# Fitting a minibinder to a tyrosine–tRNA ligase domain

This site asks a binder to cover hydrophobic side chains while satisfying two oppositely charged borders: an acidic helix on one side and lysine-rich loops on the other. The target is a tyrosine–tRNA ligase SYY-like C-terminal domain-containing protein from Bacteroidota. Every structure and binding effect described here is computed, not measured.

Target sequence: MNIEERDLLDIFEGVPQFDIAKSDLEPGIQIIDLLAQKSKVFQSNGEARRMLQSNAVSINKLKVTADKVLKLDDLIKGKYILVQKGKKNYFLLKVV

Starting binder: DLRFIIKRIRGNEVNVKEAKRYVREQKNYVDNLLNGDVSGVTKEDVGDLRYFAALVNEKYFRKFDSEMQKEFRQFISLIRKLAKEV

Co-folded model of the target and the binder:
């Protein structure tokens, strides 16, 4: 792990993390699948949909809707996605 | 406003000189908060600082000289301290 990646992990110390397979992102992934199926940011598709409909979800500090498709060009430093669920709950997705 | 700075960085509107200035400004701001009153700081404010730092790390860190890299790491340390208070 290089110094830049170590510093990035230090920035997000204490933020929960999930691993996401790179192969799941390469064709593009629907936001609900990413957040409820490939990670456990949400416990169900229904929960994810309701939060997205209420504008309570951000990807990389941009509010997103349920029609968002994430791709590799959405990654921070080619590897990370910052998810915000409501005002207070942050998650870091690491692409492996 | 930090949100505006983030938007400019994402839009590739910020050069290395400006990025250094923004880091120094935000570092001083967080340092002043930690030496004063943090009661008005929210988790969303910390999230904005973290994302700003992540973008700087991604787009500018390799372009900084060794002294500025040290200053940036000091900024990260201040963010970590602030996050513990909020």
């Amino acid at each position: 792990m290089n110094i830049e990646e170590r510093d990035l992990l230090d920035i997000f110390e204490g933020v929960p993390q999930f691993d996401i397979a790179k192969s799941d992102l390469e064709p593009g992934i629907q936001i609900i699948d990413l957040l409820a199926q490939k990670s456990k940011v949400f416990q169900s598709n229904g929960e994810a949909r309701r939060m997205l409909q209420s504008n309570a979800v951000s990807i990389n500090k941009l509010k997103v809707t349920a029609d968002k498709v994430l791709k590799l060009d959405d990654l921070i430093k080619g590897k990370y996605i910052l998810v915000q669920k409501g005002k207070k709950n942050y998650f870091l997705l690491k692409v492996v | 406003d930090l949100r505006f700075i983030i938007k400019r960085i994402r839009g590739n509107e910020v050069n290395v000189k400006e990025a250094k200035r923004y880091v120094r400004e935000q570092k001083n701001y967080v340092d002043n908060l930690l030496n004063g009153d943090v009661s008005g700081v929210t988790k969303e404010d910390v999230g904005d600082l973290r994302y700003f730092a992540a973008l700087v790390n991604e787009k500018y860190f390799r372009k900084f000289d060794s002294e500025m890299q040290k200053e940036f790491r000091q900024f990260i340390s201040l963010i970590r301290k602030l996050a513990k208070e909020v």

The 86-residue binder engages mainly through helices 3 and 4. Each trial makes replacements in the best design so far and is compared with it.

## 1. Lys43Thr and Asn57Phe

Lys43Thr with Asn57Phe gives a far poorer predicted binder, with no reliable placement on the target. In helix 3, Lys43 lies against target Lys88, and Asn57 hydrogen-bonds to the backbone of target Glu4. Phenylalanine cannot make that bond and threonine has less reach, but their effects cannot be separated.

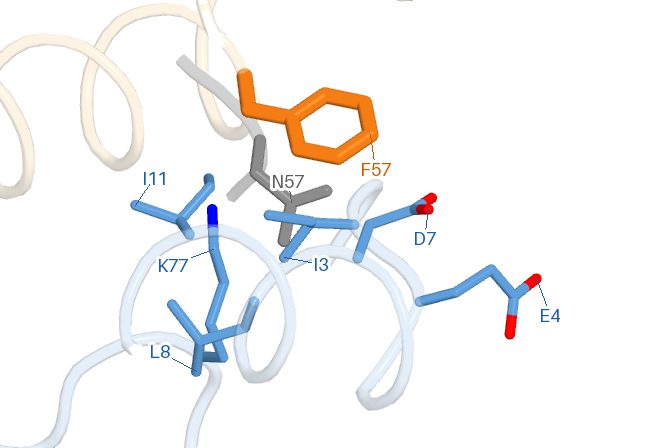
Asn57Phe near target Glu4, Asp7 and Leu8, with the old side chain gray, the new one orange and target residues blue. Here and below, any dashes link polar atoms that lie close in one sampled model; a bond that most other predictions lack is treated as absent in the text.

## 2. Asp48Glu and Ile76Thr

With Asp48Glu and Ile76Thr, the modelled interface deteriorates sharply. Despite keeping its charge, the longer Glu48 loses the salt bridge to target Lys61. In helix 4, the binder's Ile76 covers target Asp7, Asp10 and Ile11, whereas the smaller threonine reaches only Ile11. Either loss could matter.

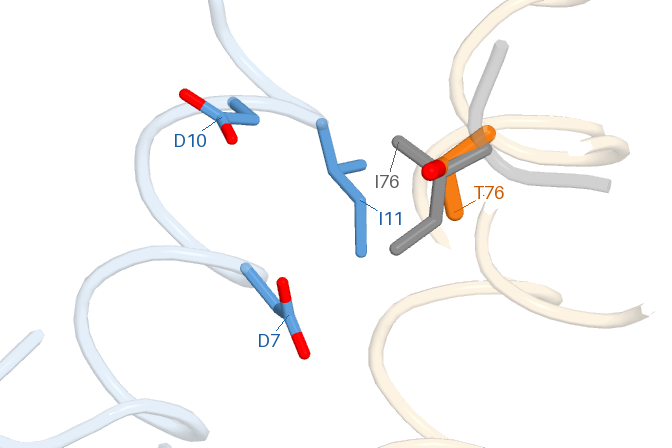
Ile76Thr beside target Asp7, Asp10 and Ile11.

## 3. Glu44Asp and Lys84Arg

Glu44Asp and Lys84Arg are favored by the calculation and carried forward. Glu44 only grazes the target, while the shorter Asp44 forms a salt bridge with target Lys61 and hydrogen bonds to target Gln84 and Tyr90. In helix 4, Arg84 turns a marginal contact with target Glu13 into a salt bridge. Both preserve charge, so the gain probably comes from geometry.

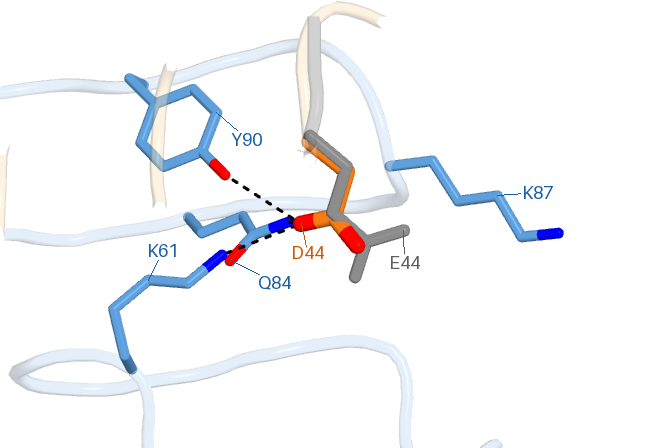
Glu44Asp among target Lys61, Gln84, Lys87 and Tyr90.

## 4. Ile6Met and Ser77Gln

Ile6Met and Ser77Gln are predicted to be harmless, but bring no gain and are not kept. Position 6, in helix 1, has no lasting target contact either way, and Gln77 in helix 4 merely brushes target Asp10. The binder's Arg80 gains a salt bridge to that aspartate, while its Tyr51 loses a backbone hydrogen bond to target Asn60.

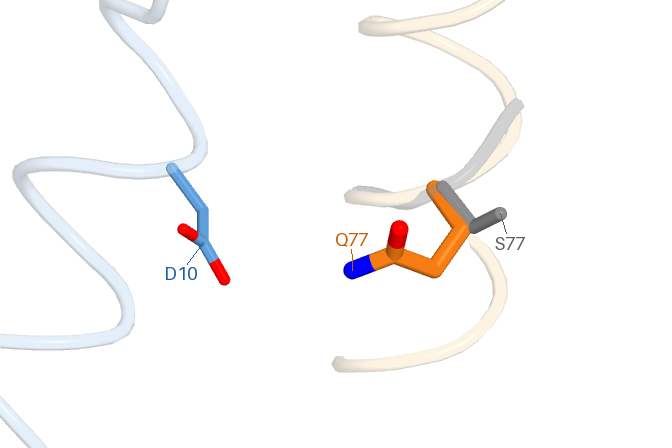
Ser77Gln near target Asp10.

## 5. Glu58Pro and Arg62Glu

Glu58Pro with Arg62Glu is strongly disfavored by the calculation. Proline still touches target Lys77 but loses Glu58's hydrogen bond to its backbone, and may strain helix 3. Reversing the charge at position 62 exchanges a salt bridge with target Glu4 for likely repulsion.

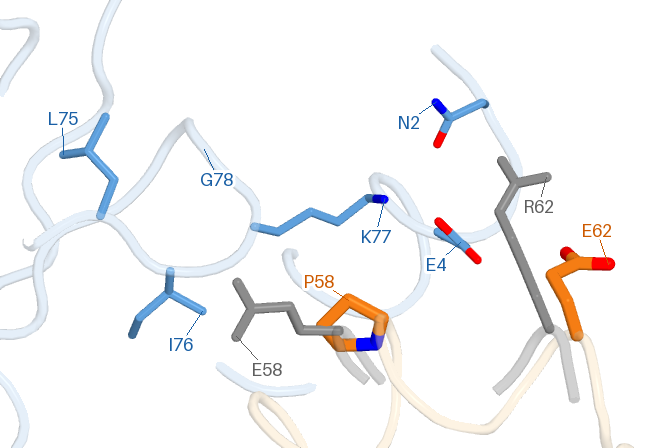
Glu58Pro and Arg62Glu near target Glu4, Ile76 and Lys77.

## 6. Lys43Pro and Ala54Arg

Lys43Pro and Ala54Arg are predicted to be very harmful together, leaving no dependable model of the complex. Ala54 sits against target Phe12, where a long, charged arginine probably cannot fit. Proline also removes the lysine that meets target Lys88.

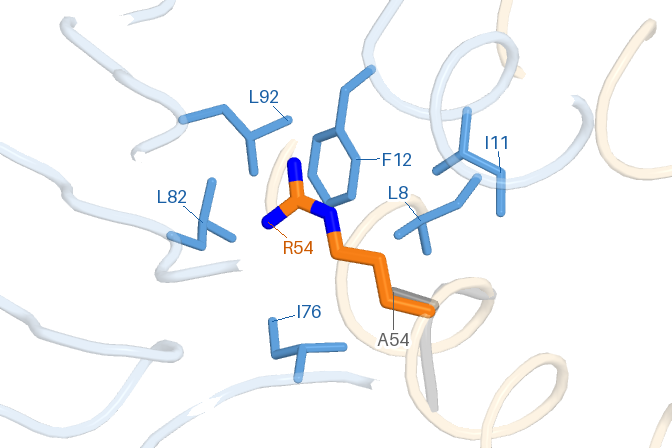
Ala54Arg near target Leu8, Ile11 and Phe12, with the variant laid onto the earlier design's pose.

## 7. Lys43Phe and Ala53Gly

With Lys43Phe and Ala53Gly, the modelled interface improves, and this becomes the best design so far. Phe43 keeps the contact with target Lys88 without bringing a positive charge to it. Gly53 gives up most of alanine's contact with target Ile11. Removing that methyl group might let the helix settle more comfortably, though the contacts do not show why the pair helps.

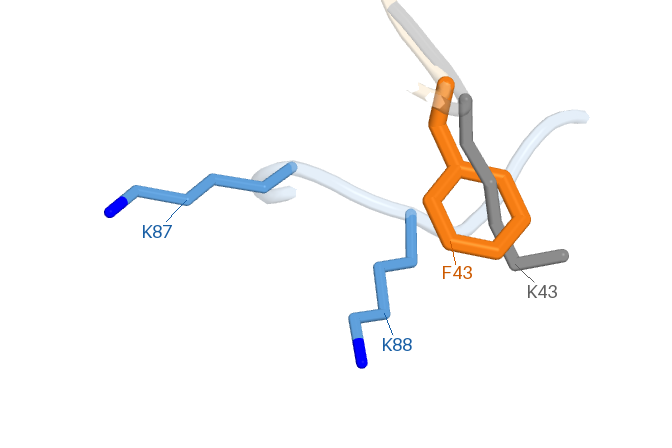
Lys43Phe beside target Lys87 and Lys88.

## 8. Gly47Ala and Phe61Tyr

Gly47Ala with Phe61Tyr makes a much poorer predicted binder. Both add contacts from helix 3: Ala47 presses against target Tyr90 and hydrogen-bonds to it through its backbone, while Tyr61 reaches target Ile3 as well as Glu4. However, the binder's Asp44 loses its hydrogen bond to Tyr90, and its Arg73 loses a salt bridge to target Asp7. The added bulk may displace more useful interactions.

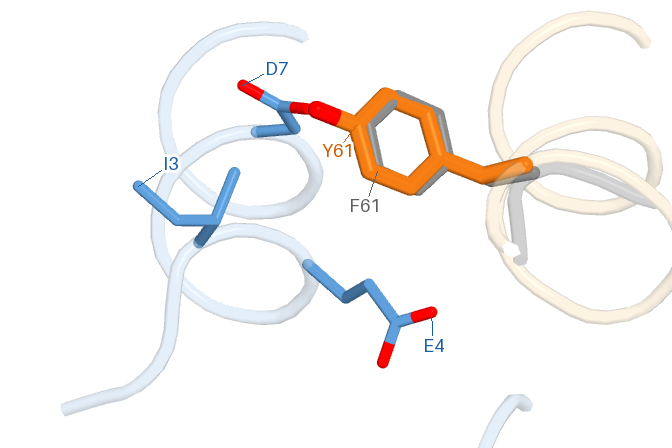
Phe61Tyr beside target Ile3, Glu4 and Asp7.

## 9. Phe43Lys and Ser77Gln

The calculation strongly disfavors Phe43Lys with Ser77Gln. The restored lysine still touches target Lys88, and Gln77 again only skims target Asp10, as it did harmlessly in trial 4. Repulsion between the lysines is conceivable, but the contacts do not explain so large a drop.

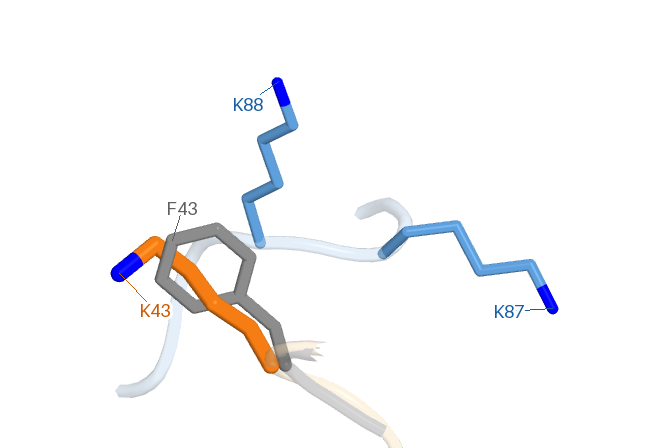
Phe43Lys beside target Lys87 and Lys88.

## 10. Asp37Glu and Glu58Gln

Asp37Glu and Glu58Gln leave the modelled interface about as good as before and are not adopted. Position 37 lies in a loop without sustained target contact. Gln58, like glutamate, rests against target Ile76 and Lys77 and hydrogen-bonds to the Lys77 backbone, suggesting that the charge is dispensable.

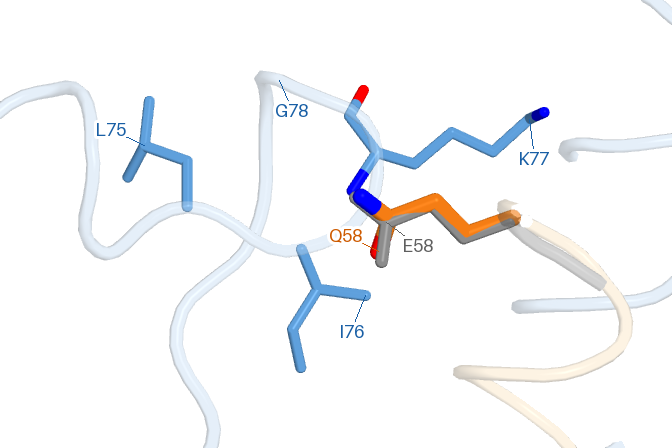
Glu58Gln beside target Ile76 and Lys77.

## 11. Gly53Ala and Asn57Leu

Gly53Ala with Asn57Leu is a poorer predicted binder. Alanine regains contact with target Ile11, while leucine trades the hydrogen bond to target Glu4's backbone for contact with target Asp7 and Leu8. Crowding against the target helix or the lost bond could be responsible.

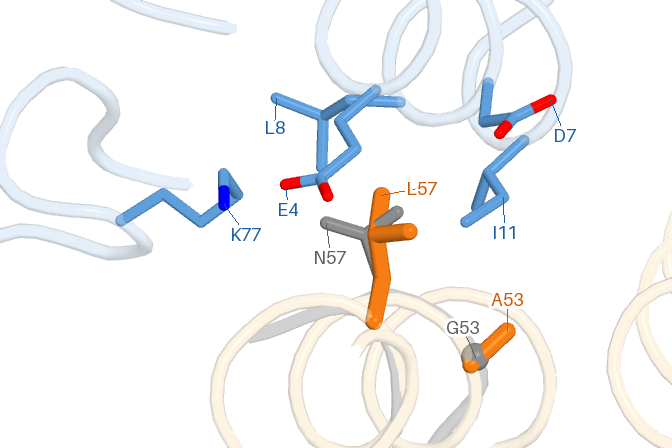
Asn57Leu and Gly53Ala near target Glu4, Asp7, Leu8 and Ile11.

## 12. Asn57Leu and Glu58Gln

Asn57Leu with Glu58Gln is predicted to be neutral, and the best design so far stands. Leu57 lies against target Glu4, Asp7 and Leu8, apparently compensating for the missing hydrogen bond, and Gln58 keeps glutamate's contacts. This points to Ala53, alone or combined with leucine, as the likelier problem in trial 11.

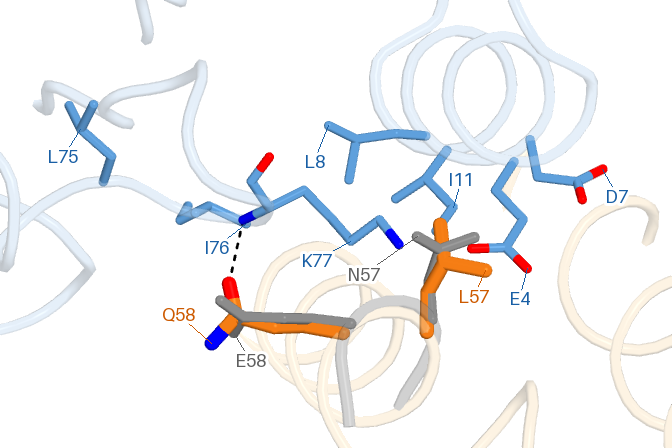
Asn57Leu and Glu58Gln near target Glu4, Asp7, Leu8 and Lys77.

## 13. Phe43Lys and Glu58Gln

Phe43Lys with Glu58Gln is neither favored nor disfavored, and is not kept. Both positions retain their contacts, with target Lys88 and with target Ile76 and Lys77 respectively. Lysine at 43 is therefore tolerable here, so repulsion alone seems insufficient to explain trial 9. Gly53 looks the likelier contributor in trial 7, although it is never tested alone.

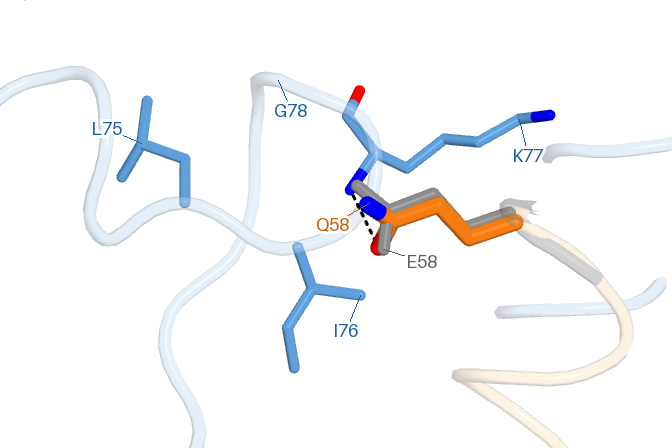
Glu58Gln beside target Leu75, Ile76, Lys77 and Gly78.

## 14. Tyr51Gln and Glu58His

The modelled interface deteriorates badly with Tyr51Gln and Glu58His. From the middle of helix 3, Tyr51 spans target Asn60, Lys61, Ile76 and Leu82; glutamine offers only a hydrogen bond to target Gln84. His58 makes no lasting contact, and the binder's Asp44 loses its salt bridge to target Lys61. The binder appears to shift once these anchors go.

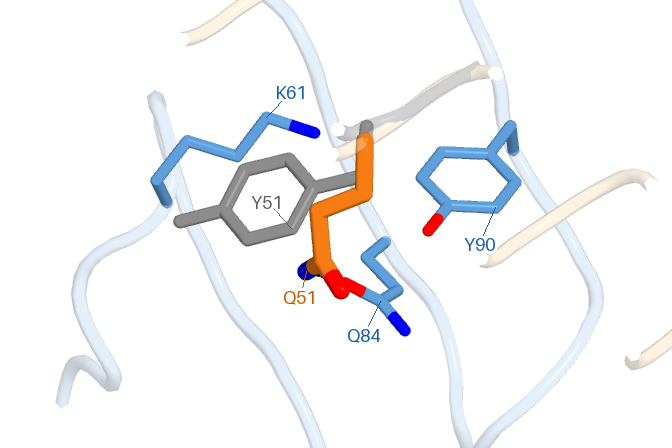
Tyr51Gln near target Lys61, Gln84 and Tyr90, with the old binder laid onto the new pose.

## 15. Arg80Glu and Arg84Lys

Arg80Glu with Arg84Lys is predicted to be severely harmful, and no credible bound arrangement emerges. Both helix 4 arginines form salt bridges with target Glu13, and Arg80 also touches target Asp10. Glutamate would probably be repelled here, while lysine at 84 engaged Glu13 only marginally in the starting design.

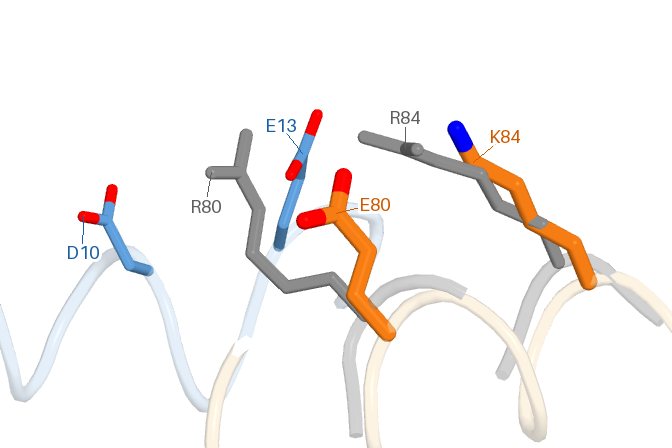
Arg80Glu and Arg84Lys near target Asp10 and Glu13.

## 16. Arg10Thr and Glu58Asp

Arg10Thr and Glu58Asp yield a far poorer predicted binder whose position on the target is uncertain. Arg10 reaches from helix 1 to target Leu62, and Glu58 to the backbone of target Lys77. Both replacements are shorter and may fall short of these partners.

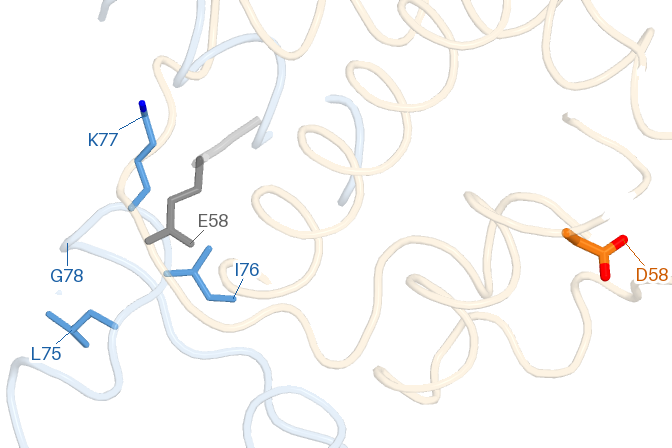
Glu58Asp near target Ile76 and Lys77, with the variant laid onto the earlier design's pose.

## 17. Arg50Phe and Glu58Tyr

Arg50Phe with Glu58Tyr is heavily disfavored, again without a trustworthy model of the complex. From helix 3, Arg50 lies against target Ile11 and Phe12 and hydrogen-bonds to the backbone of target Ile11 and Glu13. Phenylalanine cannot supply those bonds, and tyrosine may be too bulky beside target Lys77.

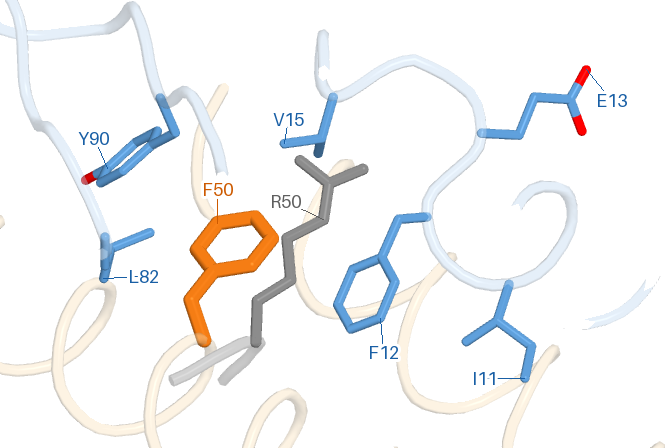
Arg50Phe near target Ile11, Phe12 and Glu13.

## What this target wants

The best design overall comes from trial 7 and carries Lys43Phe, Glu44Asp, Ala53Gly and Lys84Arg. It is a better predicted binder than the start, with a confidently modelled interface.

Final binder: DLRFIIKRIRGNEVNVKEAKRYVREQKNYVDNLLNGDVSGVTFDDVGDLRYFGALVNEKYFRKFDSEMQKEFRQFISLIRKLAREV

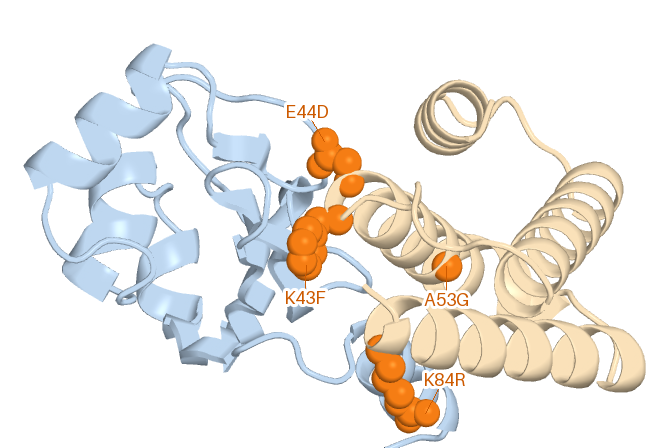
The whole final complex, with the target pale blue, the binder pale orange and side chains that differ from the start as orange spheres.

Since replacements come in pairs, preferences at single positions are inferences. At the center, the predictions favor the binder's Tyr51 over target Ile76 and Leu82, Arg50 bonded to the target backbone, and binder Ile76 against target Ile11. Small residues suit the close approaches: Gly47, Gly53 and Ala54.

At the borders, they favor binder aspartates at 44 and 48 facing target Lys61, and arginines at 62, 73, 80 and 84 facing target Glu4, Asp7 and Glu13. Binder Arg10 and Phe61 add contact with target Leu62 and Glu4 respectively. Position 58 accepts glutamate or glutamine, position 57 asparagine or leucine alongside Gly53, and position 43 phenylalanine more consistently than lysine.

The predictions argue against acids facing the acidic helix, prolines in helix 3, extra bulk at tight contacts, and replacements that lose the reach needed for an existing polar bond.